# Tuning an antibody against the protein subunit of ribonuclease P

The target was the ribonuclease P protein component from Bacillota: MKFTVTIKRNHEFQRLYHKGKSAVTPYLALYCRKNRRMENRLGLTVGKKVGGAVTRNRVRRRVREIYRLHEGELRPGYDIVVVARVKAAFATYRQLERSFLSLADKLGLKAREAGEP

The starting binder was an antibody Fv: VH: EVQLQESGPSLVKPSQTLSLTCSVTGDGRSIYYLSWIRKFPGNKLEYMGYIDYDGDTAYHPSLKSRISITRDTSKNQYYLQLNSVTTEDTATYYCASLPFGVWGAGTTVTVSS VL: DIVLTQSPATLSVTPGDSVSLSCRASQSSDYRLHWYQQKSHESPRLLIKYANELNSGIPSRFSGSGSGTDFTLSINSVETEDFGMYFCQQTSGQILTFGGGTKLEIK

Folding the sequences together gives this model.
Amino acid sequence: MKFTVTIKRNHEFQRLYHKGKSAVTPYLALYCRKNRRMENRLGLTVGKKVGGAVTRNRVRRRVREIYRLHEGELRPGYDIVVVARVKAAFATYRQLERSFLSLADKLGLKAREAGEP
Amino acid sequence: EVQLQESGPSLVKPSQTLSLTCSVTGDGRSIYYLSWIRKFPGNKLEYMGYIDYDGDTAYHPSLKSRISITRDTSKNQYYLQLNSVTTEDTATYYCASLPFGVWGAGTTVTVSS
Amino acid sequence: DIVLTQSPATLSVTPGDSVSLSCRASQSSDYRLHWYQQKSHESPRLLIKYANELNSGIPSRFSGSGSGTDFTLSINSVETEDFGMYFCQQTSGQILTFGGGTKLEIK
């Protein structure tokens, strides 16, 4: 990821869960909070209820790839945690992608384009 | 398509306040962080601080007591104010859209009695 | 603050020579180390971002390498327009910092 650093520490995830803005779809939940950096930070959570290790790793890879391909469309300066919900195990890549993008839009995370309000 | 230009006095007396303006030409909505940087005689660069698109600021700790960065979005302008200047504040001052954006041409300020 | 130490302070070369400029960080900057060129009477120009990514419009004779604390800018076959100051910059800390610069001058 070119514009985003990975969140690794548990207390950073907990801060977003408790103090961040959030939105959900059937497949994903997104938490975000403005940071004091010139970059985004991303955390991914795929809980044990999503499935076994192979299933969880597949979902994690898909969500990470969706983020990577769209990170240039996001505004900088936010901490973001994506939580895969149980239905993510049964989602297509495109369902996960649409879910992520709709959540980013709802939370005001999309970059402003030239000439747009 | 964004251009930046610094303006302000070229000479300021010690103990006075240095005030500079950064004017933006083009679509300033792409500026997420507007930064001020200065180059001292001897070619050393110092990052002074920024104001972001929400109006939040961050300053170099050595300047925090003396520096103010503000903006007027209706005029597409950003401002640097540096209080209680000394001859050590003599430098060329730049505004820049960092990271990886454009730099202004710079304006040289001399602090002298 | 992350202190960036550049060496040498001055490098005198003949056009056509290949050179390497060093930047050493006091703390790991990971890959968040960038290189700028500043010619006389000009504003700084971004050459390399993220240690080794050539910025758009920059000639391929420029390249960057390194990670962590040790970084290098290389110029393969210096051209007359390359003389000037070179600065490294880090964006890993909360406050951005610059190196002291290397002056590339004609021998």

The site was mostly loops, with a few strand residues. It took in the target's N-terminus around K2, the stretch from K34 to E39, the turn at R75 and P76, and the C-terminal tail from A111 onward. In the starting design, heavy-chain aspartates faced the target's K34 and R75, side chains from both antibody chains gathered around M38, and the light chain formed salt bridges with K2 and E39.

Every structure and binding outcome here was computed, and none was measured. Residues are numbered sequentially along each chain, not by a standard antibody scheme. Each mutant was built on the best design so far, the current lead, and compared with it.

## 1. Light-chain D30E

Here's my read on light-chain D30E: probably no real difference in predicted affinity. This CDR-L1 position had no steady contact with the target as either aspartate or glutamate. The mutation kept the charge and added a little reach, but apparently found nothing to use it on. The starting design remained the lead.

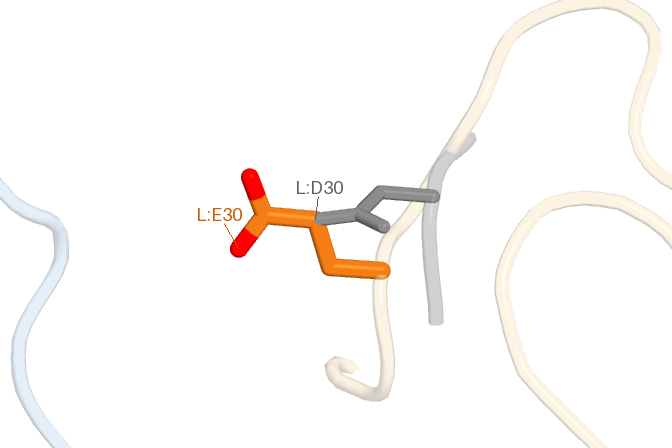
Light-chain D30E, with the old side chain in gray and the new one in orange; target residues, blue in these close-ups, are too distant to be drawn here. The close-ups each come from a single predicted structure, whose polar contacts are dashed; the description keeps to bonds found in a majority of the models.

## 2. Light-chain Y31N

Light-chain Y31N was predicted to be favorable for binding. The tyrosine, in CDR-L1, had only grazed the target's M1 and T4, and the asparagine made no lasting contact. Light-chain Y50 also stopped packing against the target's K2.

These contacts don't explain the gain. Perhaps a bulky ring was an awkward neighbor for the target's N-terminus, but that is a guess. The mutant became the current lead.

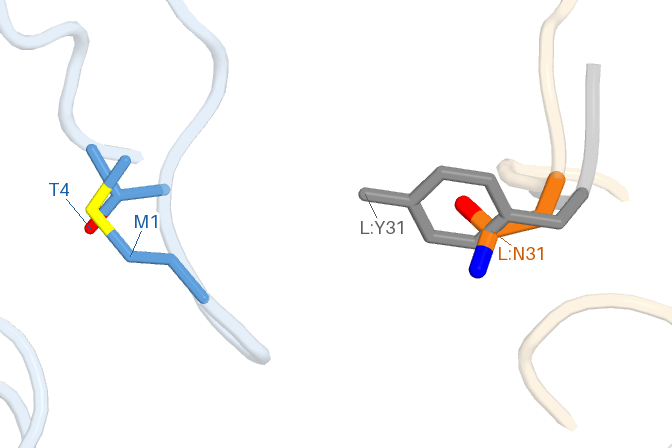
Light-chain Y31N beside the target's M1 and T4.

## 3. Heavy-chain Y32N and S35Y

Together, heavy-chain Y32N and S35Y made predicted binding much weaker. In the lead, Y32 of CDR-H1 rested against the target's P76 and hydrogen-bonded to the backbone of R112, while S35 just brushed M38. The mutant could not be placed on the target with any confidence, so there were no new contacts to read.

Asparagine may have been too small to cover P76, or tyrosine too large for the space near M38. Neither mutation was tested alone, and both were dropped.

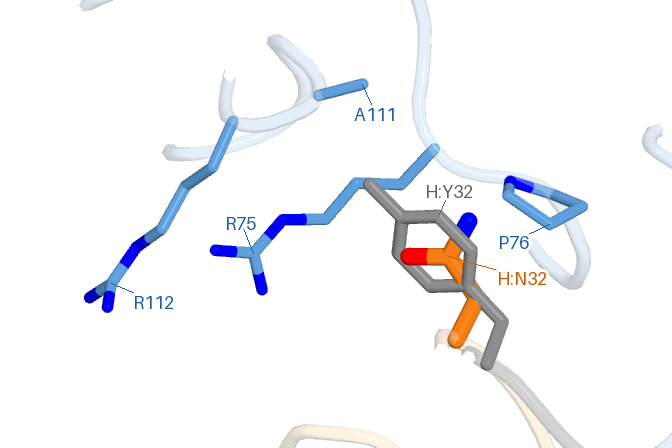
Heavy-chain Y32N with the target's R75, P76, A111 and R112.

## 4. Heavy-chain Y33F and light-chain Q94D

Engineered into the current lead, heavy-chain Y33F and light-chain Q94D left predicted binding about the same. Removing the hydroxyl from Y33, in CDR-H1, cost a hydrogen bond to the backbone of the target's R37, but the ring still packed against M38 and P76. In CDR-L3, Q94 had lightly touched the target's R36 and R37, and the aspartate only skimmed R36.

An acid near arginines looks promising, yet no salt bridge formed. Both mutations may have been harmless, or their effects may have canceled. The lead was unchanged.

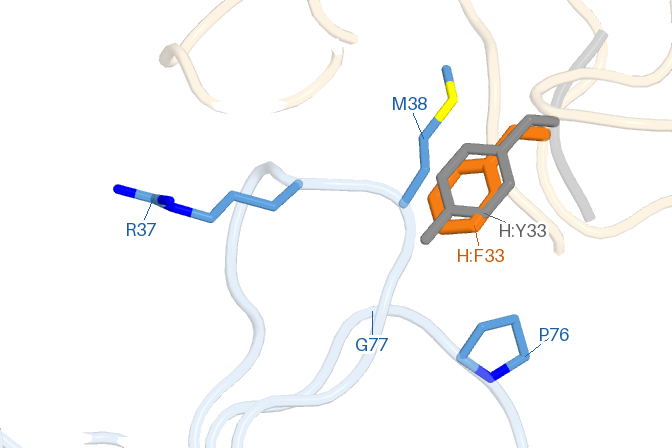
Heavy-chain Y33F among the target's R37, M38, P76 and G77.

## 5. Heavy-chain Y33F and A58N

My read on heavy-chain Y33F with A58N: probably a gain in modeled affinity. Phenylalanine again gave up the bond to the target's R37 while holding on to M38 and P76. In CDR-H2, A58 had scarcely reached the target's R36, whereas asparagine hydrogen-bonded to its backbone.

An amide suits an exposed loop backbone, so the new bond is a plausible contributor. Neither mutation was tried by itself, however, and the credit belongs to the pair. Both were carried into the new lead.

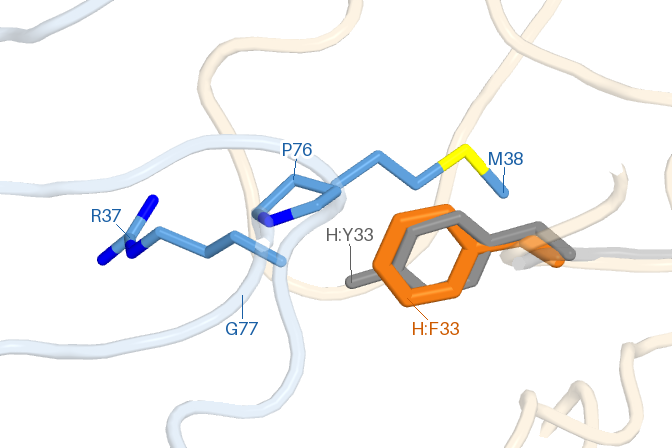
Heavy-chain Y33F, shown with the target's R37, M38, P76 and G77.

## 6. Light-chain Q94V

Light-chain Q94V was neutral for predicted binding. In this lead the glutamine lay against the target's R37, while the shorter valine only grazed R36 and R37. The backbone of heavy-chain R29 also lost a hydrogen bond to the target's R112. Neither contact seemed to matter much, and the lead kept Q94.

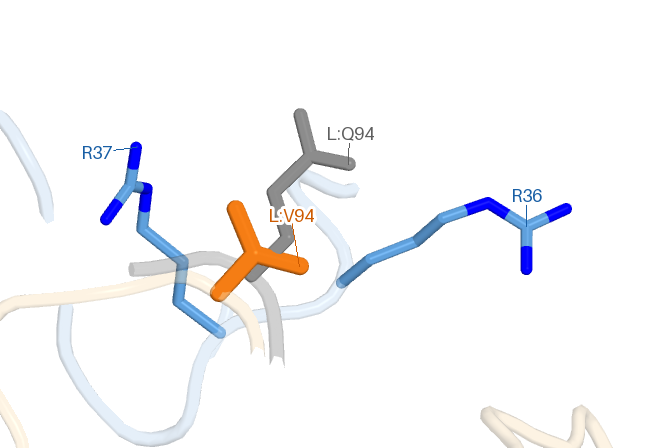
Light-chain Q94V next to the target's R36 and R37.

## 7. Heavy-chain F33W

Heavy-chain F33W made computed binding weaker. Tryptophan kept the packing on the target's M38 and P76 and extended it to E39. Meanwhile, heavy-chain R29 and Y32 lost their hydrogen bonds to R112 in the target's tail.

Touching more of the target did not help. Since both tyrosine and phenylalanine had been accommodated here, I suspect the space suited a single ring and the larger indole nudged CDR-H1 out of position. F33 stayed.

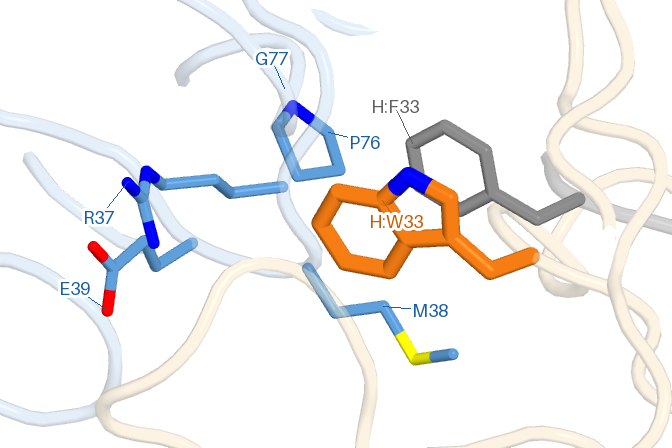
Heavy-chain F33W among the target's R37, M38, E39, P76 and G77.

## 8. Heavy-chain P99E and light-chain Q94A

Introduced into the current lead, heavy-chain P99E and light-chain Q94A were predicted to loosen binding to the target. P99, in CDR-H3, had packed against the target's M38, and glutamate found no stable partner. Alanine at light-chain 94 kept only a faint touch on R37. Heavy-chain R29 also lost its backbone bond to the target's R112 and its packing on A114.

A charged side chain is a poor substitute for a nonpolar ring beside methionine, and position 94 had tolerated valine. That made P99E the likelier cause, though the pair could not prove it. Neither mutation was kept.

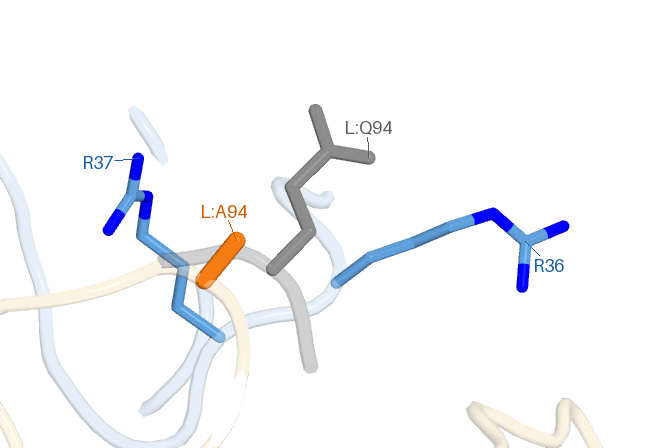
Light-chain Q94A beside the target's R36 and R37.

## 9. Heavy-chain D52G

Here's my read on heavy-chain D52G: probably a large loss in predicted affinity. The CDR-H2 aspartate had formed a salt bridge with the target's K34, and glycine offered nothing in its place. Heavy-chain N58 lost its bond to the target's R36, and heavy-chain R29 and Y32 lost theirs to R112. New packing between heavy-chain Y53 and the target's P76 did not make up for it.

The spread of the changes suggested that D52 both paired with the lysine and helped position its loop, which a flexible glycine would do poorly. The lead kept D52.

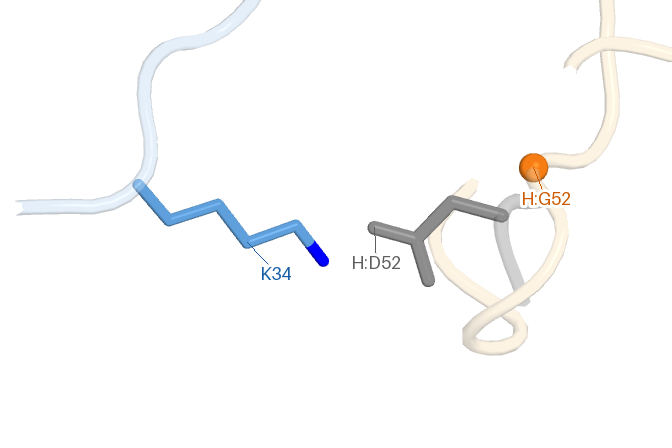
Heavy-chain D52G facing the target's K34.

## 10. Light-chain L96G

Light-chain L96G was computed to be unfavorable for binding. The CDR-L3 leucine had pressed against the target's M38, a contact glycine could not make. Heavy-chain L98 also came off M38, while heavy-chain Y47 came into contact with it. Farther away, heavy-chain R29 traded packing on the target's A114 for a bond to the E116 backbone and ended up near the like-charged R112.

Removing the leucine probably opened a gap in the hydrophobic pocket around the methionine that rearrangement could not fill. L96 was retained.

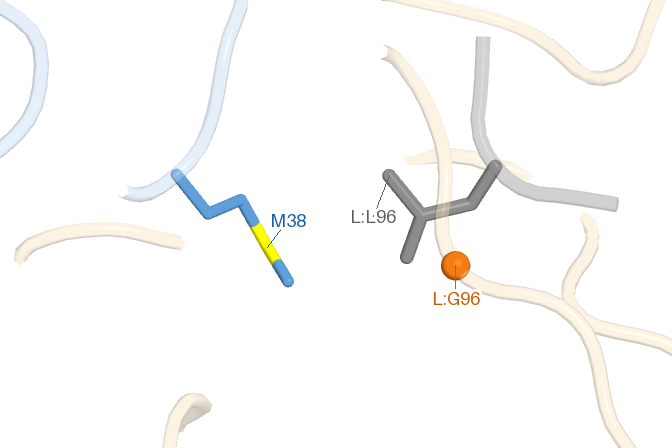
Light-chain L96G with the target's M38.

## 11. Heavy-chain Y53K

Heavy-chain Y53K made predicted binding stronger. The CDR-H2 tyrosine had packed against the target's R75 and R112, whereas lysine only brushed R75, E116 and P117. Heavy-chain R29 and Y32 lost their hydrogen bonds to R112 here too, so those bonds were evidently dispensable.

The contacts alone don't account for the gain. A flexible lysine may have left the target's tail more room, or felt some attraction to E116, although no salt bridge appeared. This mutant became the current lead.

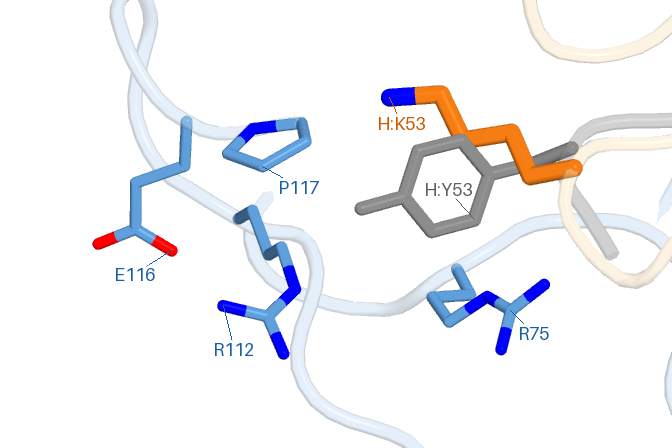
Heavy-chain Y53K near the target's R75, R112, E116 and P117.

## 12. Heavy-chain K53W

Engineered into the current lead, the heavy-chain K53W mutation loosened modeled binding to the target. Tryptophan replaced the lysine's light contacts with packing on the target's R75 and R112, much as tyrosine had done.

Aromatic rings often stack well on arginine, but both rings tried here fared worse than lysine. The position seemed to prefer flexibility or positive charge to aromatic bulk, and K53 stayed.

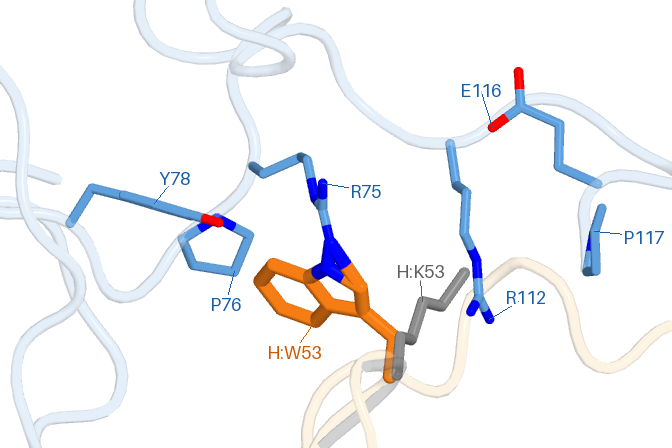
Heavy-chain K53W with the target's R75, P76, Y78, R112, E116 and P117.

## 13. Light-chain S92L

My read on light-chain S92L: probably no real change in computed affinity. This CDR-L3 residue hydrogen-bonded to the target's R37 through its own backbone, so the bond survived the swap. Leucine added packing against the target's V5, but that peripheral contact brought no clear benefit. The lead kept its serine.

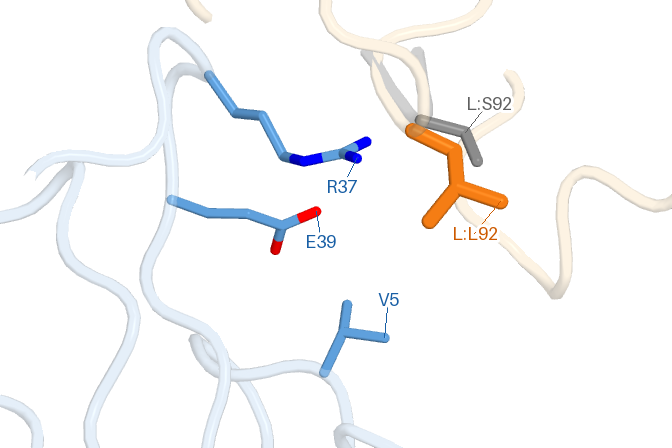
Light-chain S92L near the target's V5, R37 and E39.

## 14. Light-chain D30E and Q94M

The combination of light-chain D30E and Q94M was predicted to be neutral for binding. Both aspartate and glutamate at position 30 merely grazed the target's V5. In this lead, Q94 packed against the target's R37 and hydrogen-bonded to the backbone of N35. Methionine, similar in length but without the amide, kept the packing and lost the bond.

The result fitted the earlier signs that both positions were forgiving. Neither mutation was carried forward.

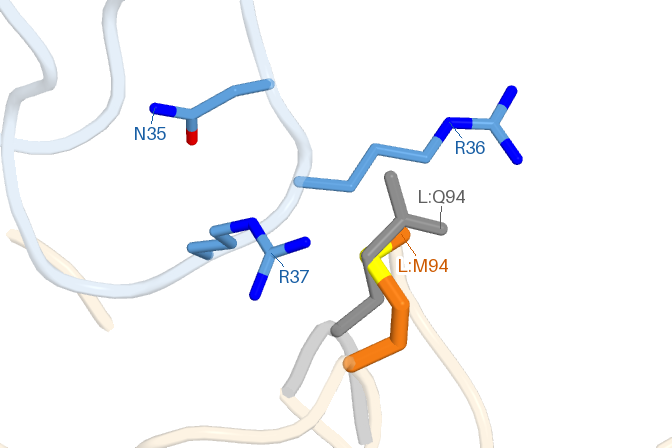
Light-chain Q94M alongside the target's N35, R36 and R37.

## 15. Heavy-chain P99K

Heavy-chain P99K made predicted binding weaker. Like glutamate before it, lysine lost the proline's packing on the target's M38 and made no steady contact of its own. Heavy-chain Y32 regained its bond to the target's R112 backbone, but that did not compensate.

This time the position was changed alone. With either charge failing to engage M38, proline's compact nonpolar ring, and perhaps its stiffening of CDR-H3, looked like what mattered. P99 stayed.

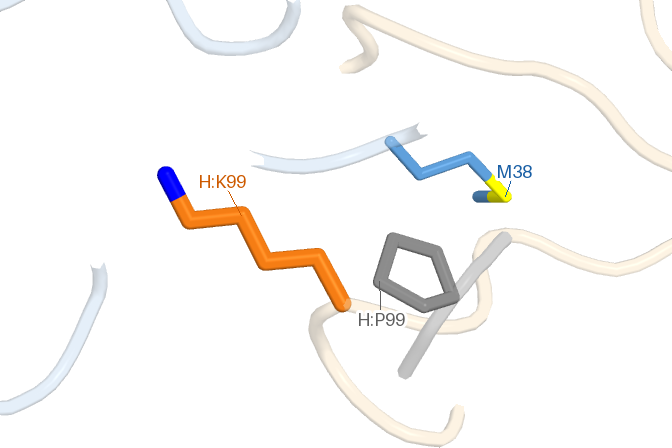
Heavy-chain P99K beside the target's M38.

## The best design

The best design was mutant 11, carrying light-chain Y31N and heavy-chain Y33F, Y53K and A58N: VH: EVQLQESGPSLVKPSQTLSLTCSVTGDGRSIYFLSWIRKFPGNKLEYMGYIDKDGDTNYHPSLKSRISITRDTSKNQYYLQLNSVTTEDTATYYCASLPFGVWGAGTTVTVSS VL: DIVLTQSPATLSVTPGDSVSLSCRASQSSDNRLHWYQQKSHESPRLLIKYANELNSGIPSRFSGSGSGTDFTLSINSVETEDFGMYFCQQTSGQILTFGGGTKLEIK

It was predicted to bind far better than the starting design, although confidence in its modeled interface was only moderate.

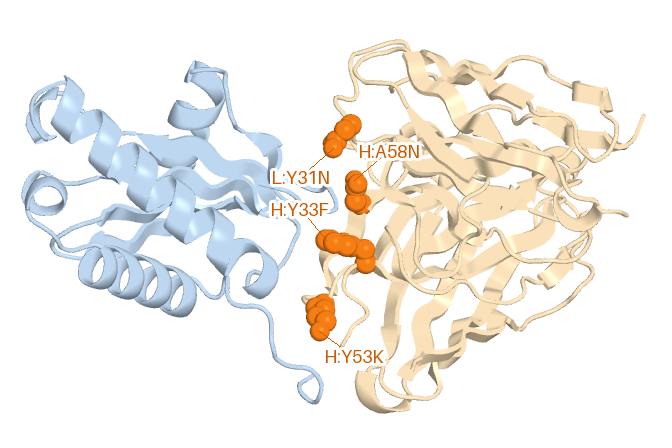
The final complex, with the target in pale blue, the binder in pale orange and the side chains that differ from the start as orange spheres.

## What this target wants

The predictions favor a snug, nonpolar pocket for the target's M38, lined by heavy-chain F33, Y50, L98 and P99 and light-chain L96. They favor a single aromatic ring at heavy-chain 33, proline over a charged residue at heavy-chain 99, and leucine over glycine at light-chain 96. Heavy-chain Y32, which joined F33 on the target's P76, and the small S35 are best left alone, though they were only changed together.

They also favor acidic side chains facing the target's K34 and R75. Heavy-chain D52 had the clearest support, while D54 and D56 made salt bridges but went untested, as did light-chain R32 and E53 opposite the target's E39 and K2. Heavy-chain N58 offered a polar partner for the R36 backbone, and helped in combination with F33.

At the edges, the models preferred asparagine to tyrosine at light-chain 31 and lysine to aromatics at heavy-chain 53. Light-chain 30, 92 and 94 tolerated changes without gaining from them. The predictions argue against hollowing out, charging or overfilling the M38 pocket, against removing heavy-chain D52, and against adding bulk simply to touch more of the target.